# Designing a minibinder for a cyanophycin synthase-like domain

The target is a cyanophycin synthase-like N-terminal domain-containing protein from Eggerthellaceae. Its binding site combines an exposed strand with neighbouring loops and helices. All the structures and binding outcomes here are computed predictions, not measurements.

Target sequence: MSAQGTAPLVIERLTVRADRVVCDVVLAPGVPRRTTPELAARVRAAHPHVPRHACVNDEGDTFAAVMDHTSLPHLLEHLVIDFQTRAAVRRGDGAEAGSAAAYADAGAALDAVFVGTTEWTDEAAGRARIEVSFLDDLVALRAFRDAIAFLGDAMVR

Starting binder, 85 residues: MFEKLMSLLRRLLRAHRERGLSEEEREEGVREIFELIRKVFRRRDVAFPESPEEIAASPRIYENFLVELIRHAKDFEEELLDAEQ

Modelled complex:
Amino acid sequence: MSAQGTAPLVIERLTVRADRVVCDVVLAPGVPRRTTPELAARVRAAHPHVPRHACVNDEGDTFAAVMDHTSLPHLLEHLVIDFQTRAAVRRGDGAEAGSAAAYADAGAALDAVFVGTTEWTDEAAGRARIEVSFLDDLVALRAFRDAIAFLGDAMVR
Amino acid sequence: MFEKLMSLLRRLLRAHRERGLSEEEREEGVREIFELIRKVFRRRDVAFPESPEEIAASPRIYENFLVELIRHAKDFEEELLDAEQ
Repeated sequence: MSAQGTAPLVIERLTVRADRVVCDVVLAPGVPRRTTPELAARVRAAHPHVPRHACVNDEGDTFAAVMDHTSLPHLLEHLVIDFQTRAAVRRGDGAEAGSAAAYADAGAALDAVFVGTTEWTDEAAGRARIEVSFLDDLVALRAFRDAIAFLGDAMVR
Repeated sequence: MFEKLMSLLRRLLRAHRERGLSEEEREEGVREIFELIRKVFRRRDVAFPESPEEIAASPRIYENFLVELIRHAKDFEEELLDAEQ
């Protein structure tokens, strides 16, 4: 498909440490630093739990509070968390994957809570650092790949 | 403010493990923790896959939340202390 455009965020370095992945990204040329309501709507449609994520920010305690006007690296962080959570719920088996009730209840079968942080390391250059804990480092790496691909598709539309 | 956050996290974890906390106590704990996170990590956005309500509603999710946050907060303390040299 000829719509495979340039990824909106490019991984400059990805380091797997014992308990988390540290990912340095840079915005591709011409890519806006911040989300829009249109992008947020597309994310909400495909990832309905993401707005409900706890997110300590200047405007509140949920990602919904900032989702339509936050940084793209911040949105990437939440997508990586959601992809990992979905994968962990599927492994937990015994609850339907992706349901809100399964998400909450399957947490009793999952002993991990994923924690993420995001910051600009050089905002003028469009560089940010995302750190996310993991249960399985290969799942975390795939989550970064898939989240970036999702953003590329969502931002084209 | 960092030491206040760690002291709160450890006290809540101990109380939770030793006597249990009611859902109301867990809700208040989450609010207090988030206020301290906001003050300590002013330049960073801190994210969790559960909503604040989901964290408070489940004793197991609440415990995992405290444990994981203590782990990650300690890593940031070491980084912050090194940077202040």

The binder lays a short strand, positions 45 to 48, into this site. Its backbone hydrogen bonds to target G116 and T118 on one side and to target A54 and V56 on the other. The binder's second and third helices cover the loop around target A54 and D61, while its fourth runs past target D111, V113 and R20. Each variant is made from the running best and compared with it.

## The binder's strand and its flanking loops

If we change E to F at position 50, do we lose affinity? No, we are predicted to gain it. This loop position keeps its backbone hydrogen bond to target A54, and the new ring settles against target A104, G107 and V113. Binder I61 also reaches target A108. The benefit may come from the added packing, from removing an acidic side chain, or both. F50 joins the running best.

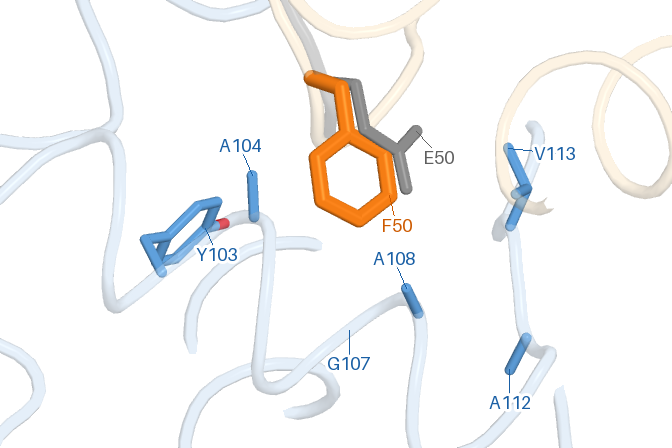
E to F at position 50, with the old side chain in gray, the new one in orange, and target residues including A104, G107 and V113 in blue. These views use one predicted model apiece and draw its polar contacts as dashes; only those that persist from model to model count as bonds in the text.

Which direction does binding move with R to K at position 44? Nowhere; the prediction stays flat. In this loop before the strand, arginine and lysine both lie against target E119 and form a salt bridge with it, so either positive group seems to serve. We keep R44.

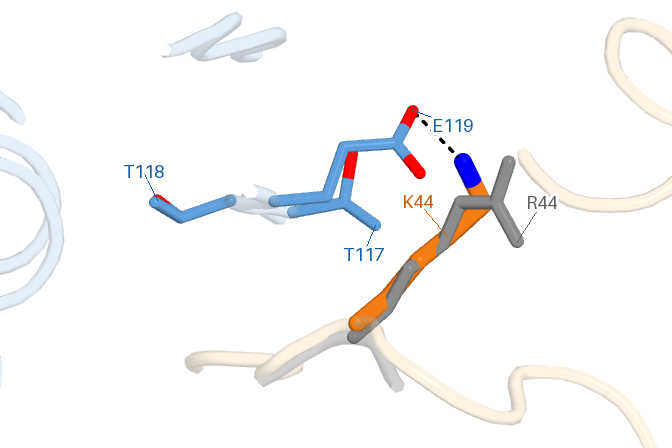
R to K at position 44, with target T117, T118 and E119.

If we swap in A to M at position 47 and E to K at position 79, does the binder hold on any differently? Yes, its predicted hold weakens. On the strand, alanine sits against target E77 and H78; methionine also reaches target H53, C55, I81 and G116. On the fourth helix, lysine turns a like-charge pairing with target E131 into a salt bridge, but approaches the positive target R20. Crowding or repulsion could be responsible, and we cannot separate the replacements. Neither is kept.

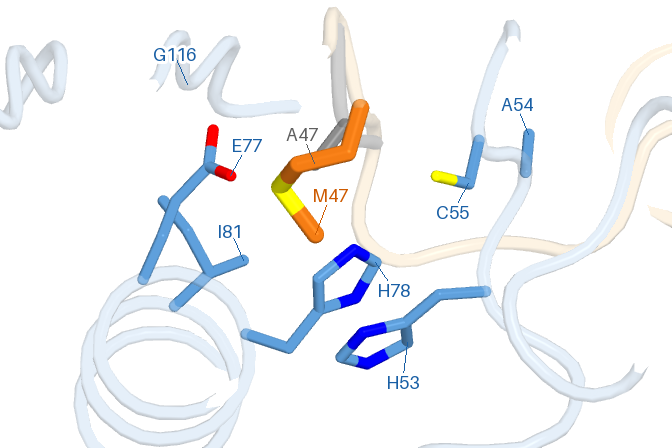
A to M at position 47, with target H53, C55, E77, H78 and I81.

## Along the fourth helix

Does E to L at position 68 cost us affinity? Yes, predicted affinity falls. Glutamate only grazes target V113, V115 and S133, whereas leucine rests firmly against V113, and binder R44 gains a salt bridge to target E131. These changes look favorable, so the contacts do not explain the loss. E68 stays.

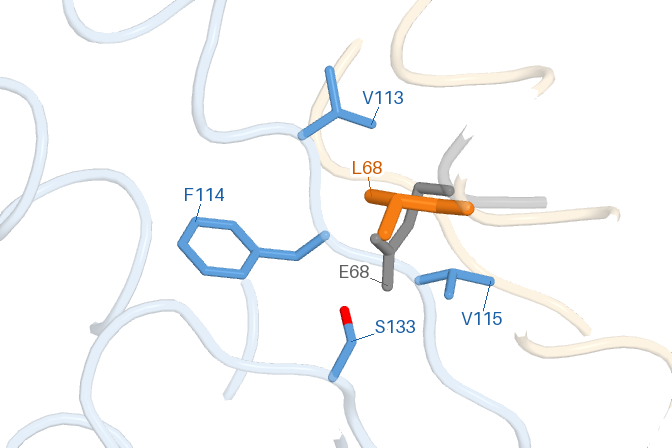
E to L at position 68, with target V113, V115 and S133.

Which way does R to V at position 60 move binding? Neither way, by the prediction. Arginine lies along target A108 and A109, hydrogen bonds to the backbone of A108 and forms a salt bridge with target D111. Valine merely brushes target A108 and L110. A new hydrogen bond from binder N64 to the backbone of target L110 may help compensate. We keep R60.

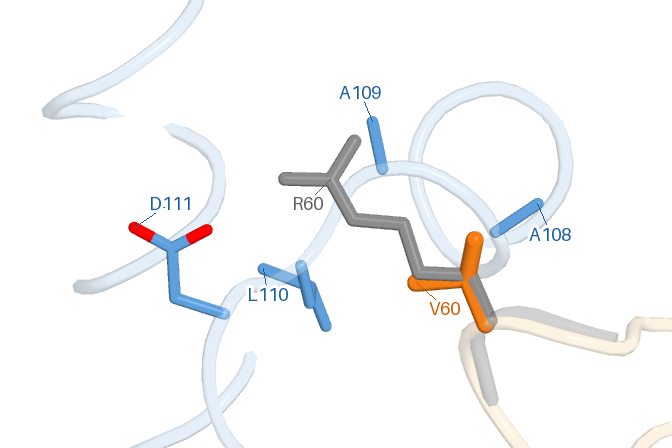
R to V at position 60, with target A108, A109, L110 and D111.

With D to G at position 75, does the binder grip the target any differently? Yes, it is predicted to hold on better. Aspartate forms a salt bridge with target R20 but also sits near the negative target D19. Glycine gives up both, and binder R71 and H72 gain backbone hydrogen bonds to target R20. Those bonds and the relief of repulsion plausibly outweigh the lost bridge. G75 is carried forward with F50.

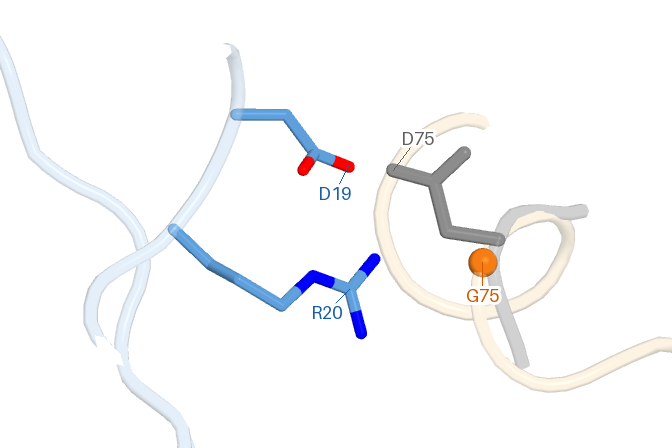
D to G at position 75, with target D19 and R20.

## The loop after the strand and its neighbours

If we make the replacement S to Y at position 51, do we lose affinity? No, predicted affinity is kept. Both loop residues lean on target R52 and hydrogen bond to its backbone, and tyrosine also reaches target T62. Meanwhile binder F50 loses contact with target Y103 and A104, so gains and losses may cancel. S51 stays.

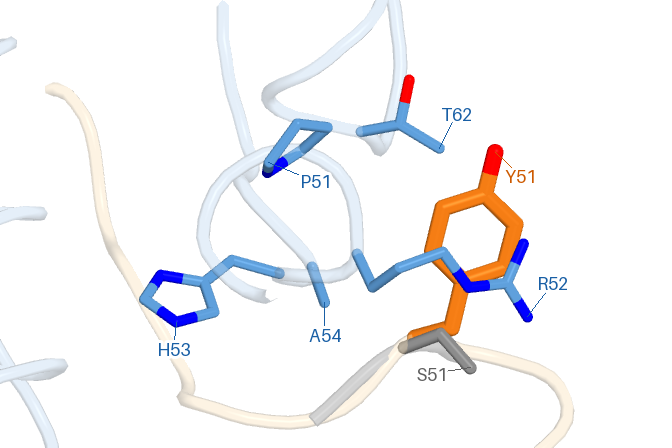
S to Y at position 51, with target R52 and T62.

Where does binding go with F to W at position 50? In the model, it stays level. Tryptophan gives up phenylalanine's contacts with target Y103, A104, G107 and V113, instead lying against target D111 and hydrogen bonding to the backbone of target A112. This region appears to accept either arrangement, and we keep F50.

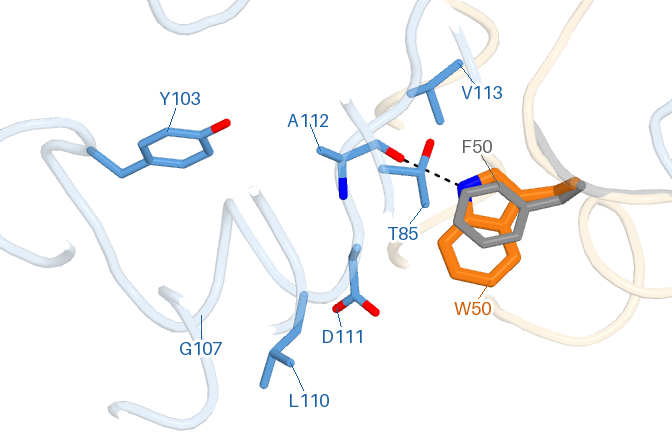
F to W at position 50, with target Y103, G107, D111, A112 and V113.

If we swap in P to M at position 49, does the binder's hold change? Not really; it is predicted to be much as before. Both residues touch target T85, V113 and F114. Methionine loses target I81 but adds backbone hydrogen bonds with target Y103 and F114. Replacing proline frees a backbone NH for bonding, yet this brings no net gain, perhaps because binder S51 loses its backbone bond to target R52. The running best is unchanged.

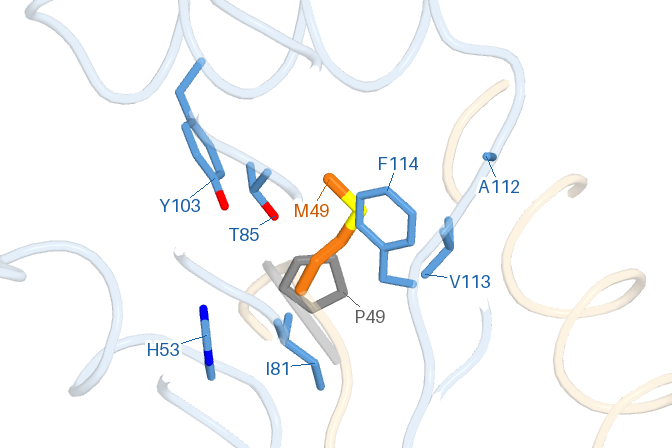
P to M at position 49, with target I81, T85, Y103 and F114.

Do we give up affinity with I to M at position 55? No, computed affinity holds. On the third helix, both side chains only skim target A54, which suggests that this position contributes little directly. Binder F50 and S51 shed some packing without evident cost. I55 stays.

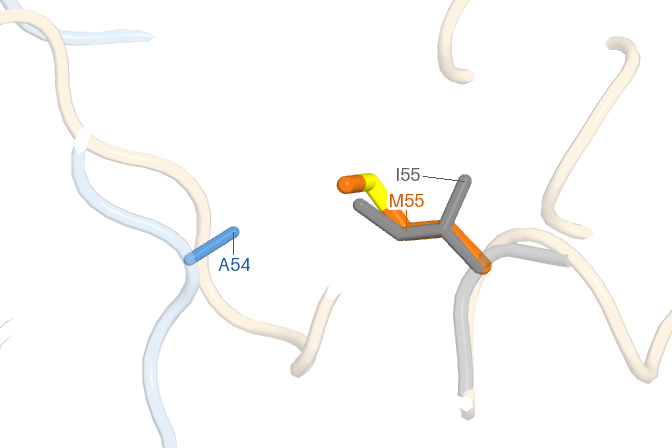
I to M at position 55, with target A54.

Which direction does binding take with F to R at position 50 and F to S at position 65? Predicted binding stays flat. Arginine loses the ring's packing but hydrogen bonds to the backbone of target L110, while binder R60, I61 and N64 gain contacts with target D111. Position 65, on the fourth helix, scarcely meets target V113 with either side chain. In this pairing, at least, position 50 need not be aromatic. Neither replacement is kept.

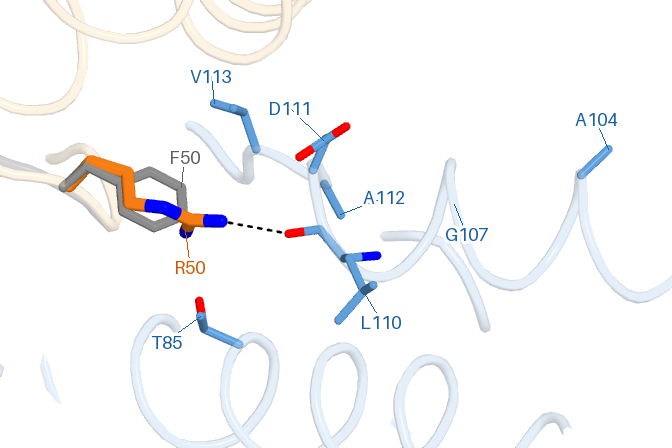
F to R at position 50, with target G107, L110, D111 and V113.

Does a variant with D to Y at position 45 and F to Y at position 50 hold on any differently? Not appreciably, according to the model. On the strand, Y45 keeps aspartate's contact with target H74 and its backbone bond to target T118, and adds target N57. Binder Y50 rests against target A112 and V113 and hydrogen bonds to the backbone of A112, but leaves target Y103, A104 and G107. This looks like an even trade, and we take neither replacement.

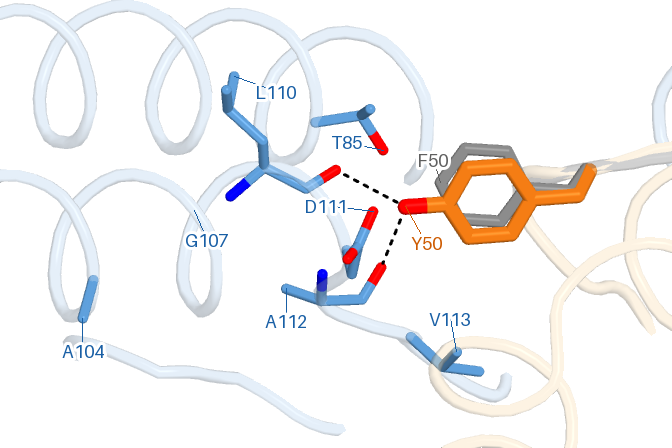
F to Y at position 50, with target A104, G107, A112 and V113.

If we change F to W at both positions 34 and 48, do we lose affinity? No, it is predicted to stay about the same. On the second helix, W34 still covers target A54, V56 and D61, and adds packing and a hydrogen bond with target C55. On the strand, W48 retains target A54 and V115, reaches target V56 and gains a backbone hydrogen bond to target H53. There seems to be room for larger rings but no reward for the pair, so both phenylalanines stay.

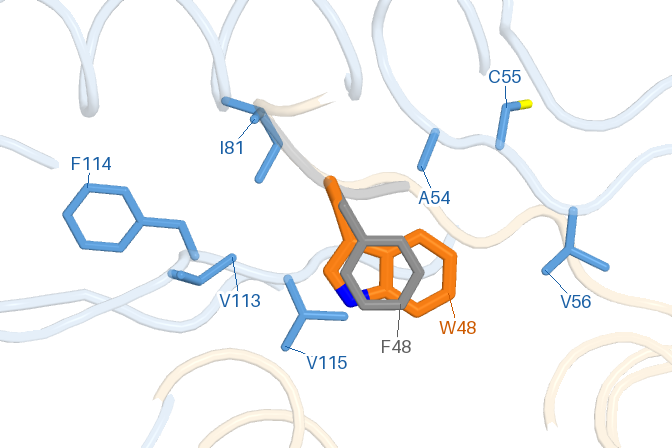
F to W at position 48, with target A54, V56 and V115.

Which way does binding move with P to E at position 52? The prediction hardly moves. Proline, on the third helix, nestles against target A54, D61 and T62. Glutamate loses that packing and puts a negative charge near target D61. We might expect a penalty, and the contacts do not explain its absence. We keep P52.

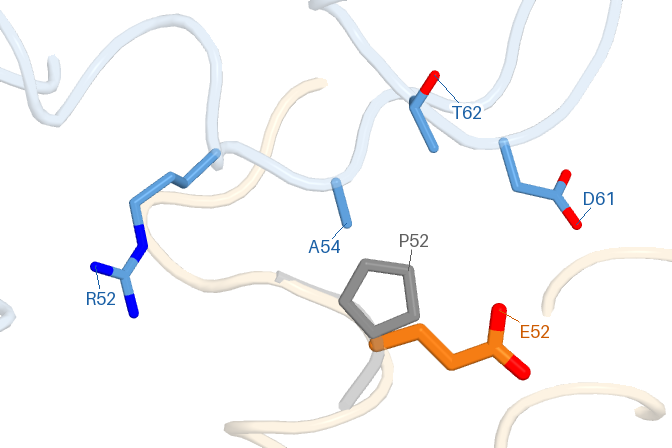
P to E at position 52, with target A54, D61 and T62.

If we swap in P to N at position 49 and D to A at position 82, does the binder hold on any differently? Yes, its predicted hold improves. Asparagine keeps proline's contacts with target V113 and F114, and trades packing against target I81 and T85 for hydrogen bonds to T85 and the backbones of target A112 and F114. Its own backbone also bonds to target F114. Position 82, on the fourth helix, has no lasting target contact before or after.

Methionine at position 49 makes that same backbone bond without a gain, so asparagine's polar side chain is a likely contributor, although no variant isolates it. N49 and A82 both enter the running best.

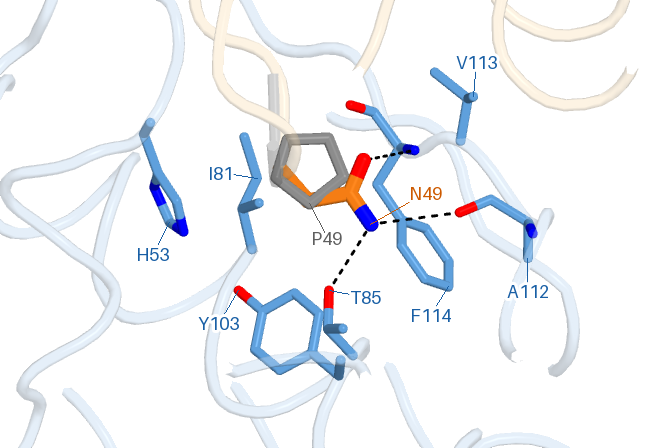
P to N at position 49, with target T85, A112, V113 and F114.

## Around the target's exposed strand

Does V to M at position 46 cost us affinity? No, modelled affinity is kept. This strand position retains its backbone bond with target V56 and its contact with target T117, while the longer side chain also presses against target V56 and V115. Valine apparently supplies enough packing already, and it stays.

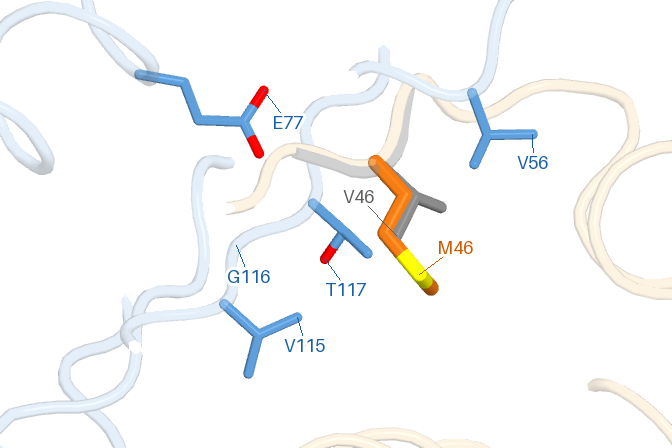
V to M at position 46, with target V56, V115 and T117.

Where does R to K at position 43 take binding? Nowhere, in the prediction. Both loop residues make only glancing contact with target T118 and E119, and the charge is conserved, so there is probably little to alter. We keep R43.

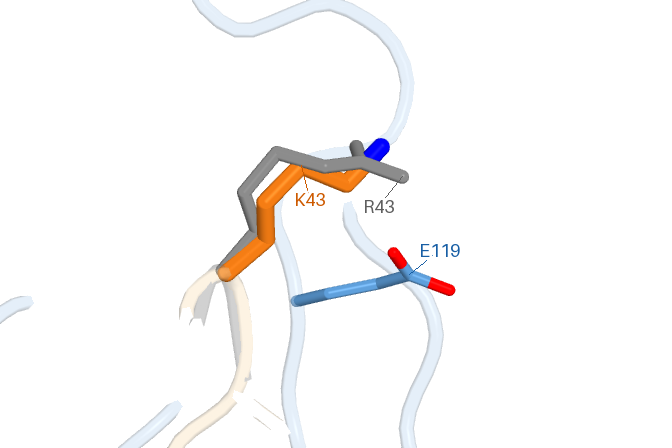
R to K at position 43, with target E119.

With H to F at position 72, does the binder's grip change? Not really; the computed hold is much the same. From the fourth helix, both rings lie against target R20, V115, G116 and E131. Phenylalanine adds packing with target T117 and V132, but the hydrogen bonds to target T117 and R20 disappear. Nonpolar contact may be making up for the polar bonds. H72 stays.

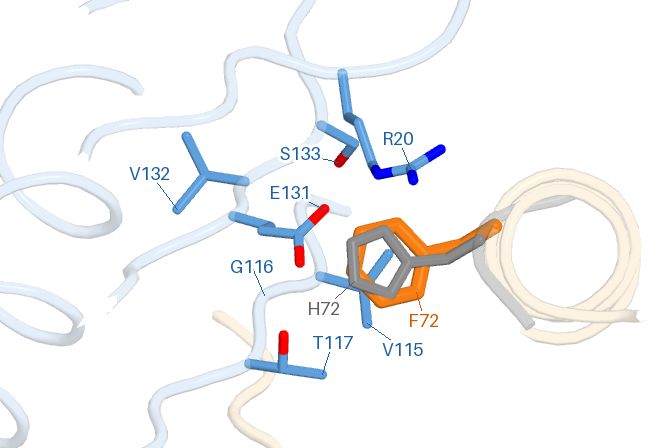
H to F at position 72, with target R20, V115, T117, E131 and V132.

## The interface as a whole

The best design carries E to F at position 50, D to G at position 75, P to N at position 49 and D to A at position 82. It is predicted to bind far better than the start, and its interface is modelled with confidence.

Final sequence: MFEKLMSLLRRLLRAHRERGLSEEEREEGVREIFELIRKVFRRRDVAFNFSPEEIAASPRIYENFLVELIRHAKGFEEELLAAEQ

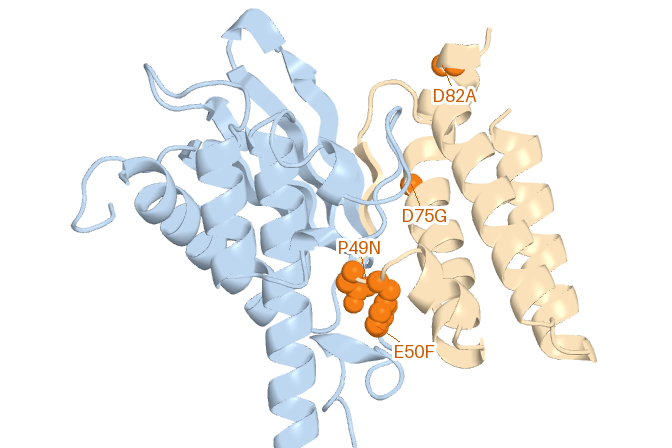
The final complex, with the target in pale blue, the binder in pale orange and the side chains that differ from the start as orange spheres.

So what does this target want from a binder? The predictions favor a strand at positions 45 to 48 that hydrogen bonds to the target's backbone on both sides, supported by hydrophobic side chains at binder positions 34, 46 and 48. Enlarging those brings no predicted benefit. Positive residues at binder positions 38 and 44 pair with target D61 and E119, and a ring at position 72, histidine or phenylalanine, covers target V115.

In the loop after the strand, the predictions favor asparagine at position 49, seen only together with alanine at 82. At position 50, phenylalanine does better than glutamate, and variants carrying tryptophan, tyrosine or arginine match it, so avoiding the acid may matter more than any particular ring. At position 75, glycine is favored over aspartate beside target D19 and R20.

The predictions argue against leucine in place of binder E68, and against combining methionine at position 47 with lysine at 79. Both variants add contacts yet lose predicted affinity, so extra contact alone is a poor guide on this surface.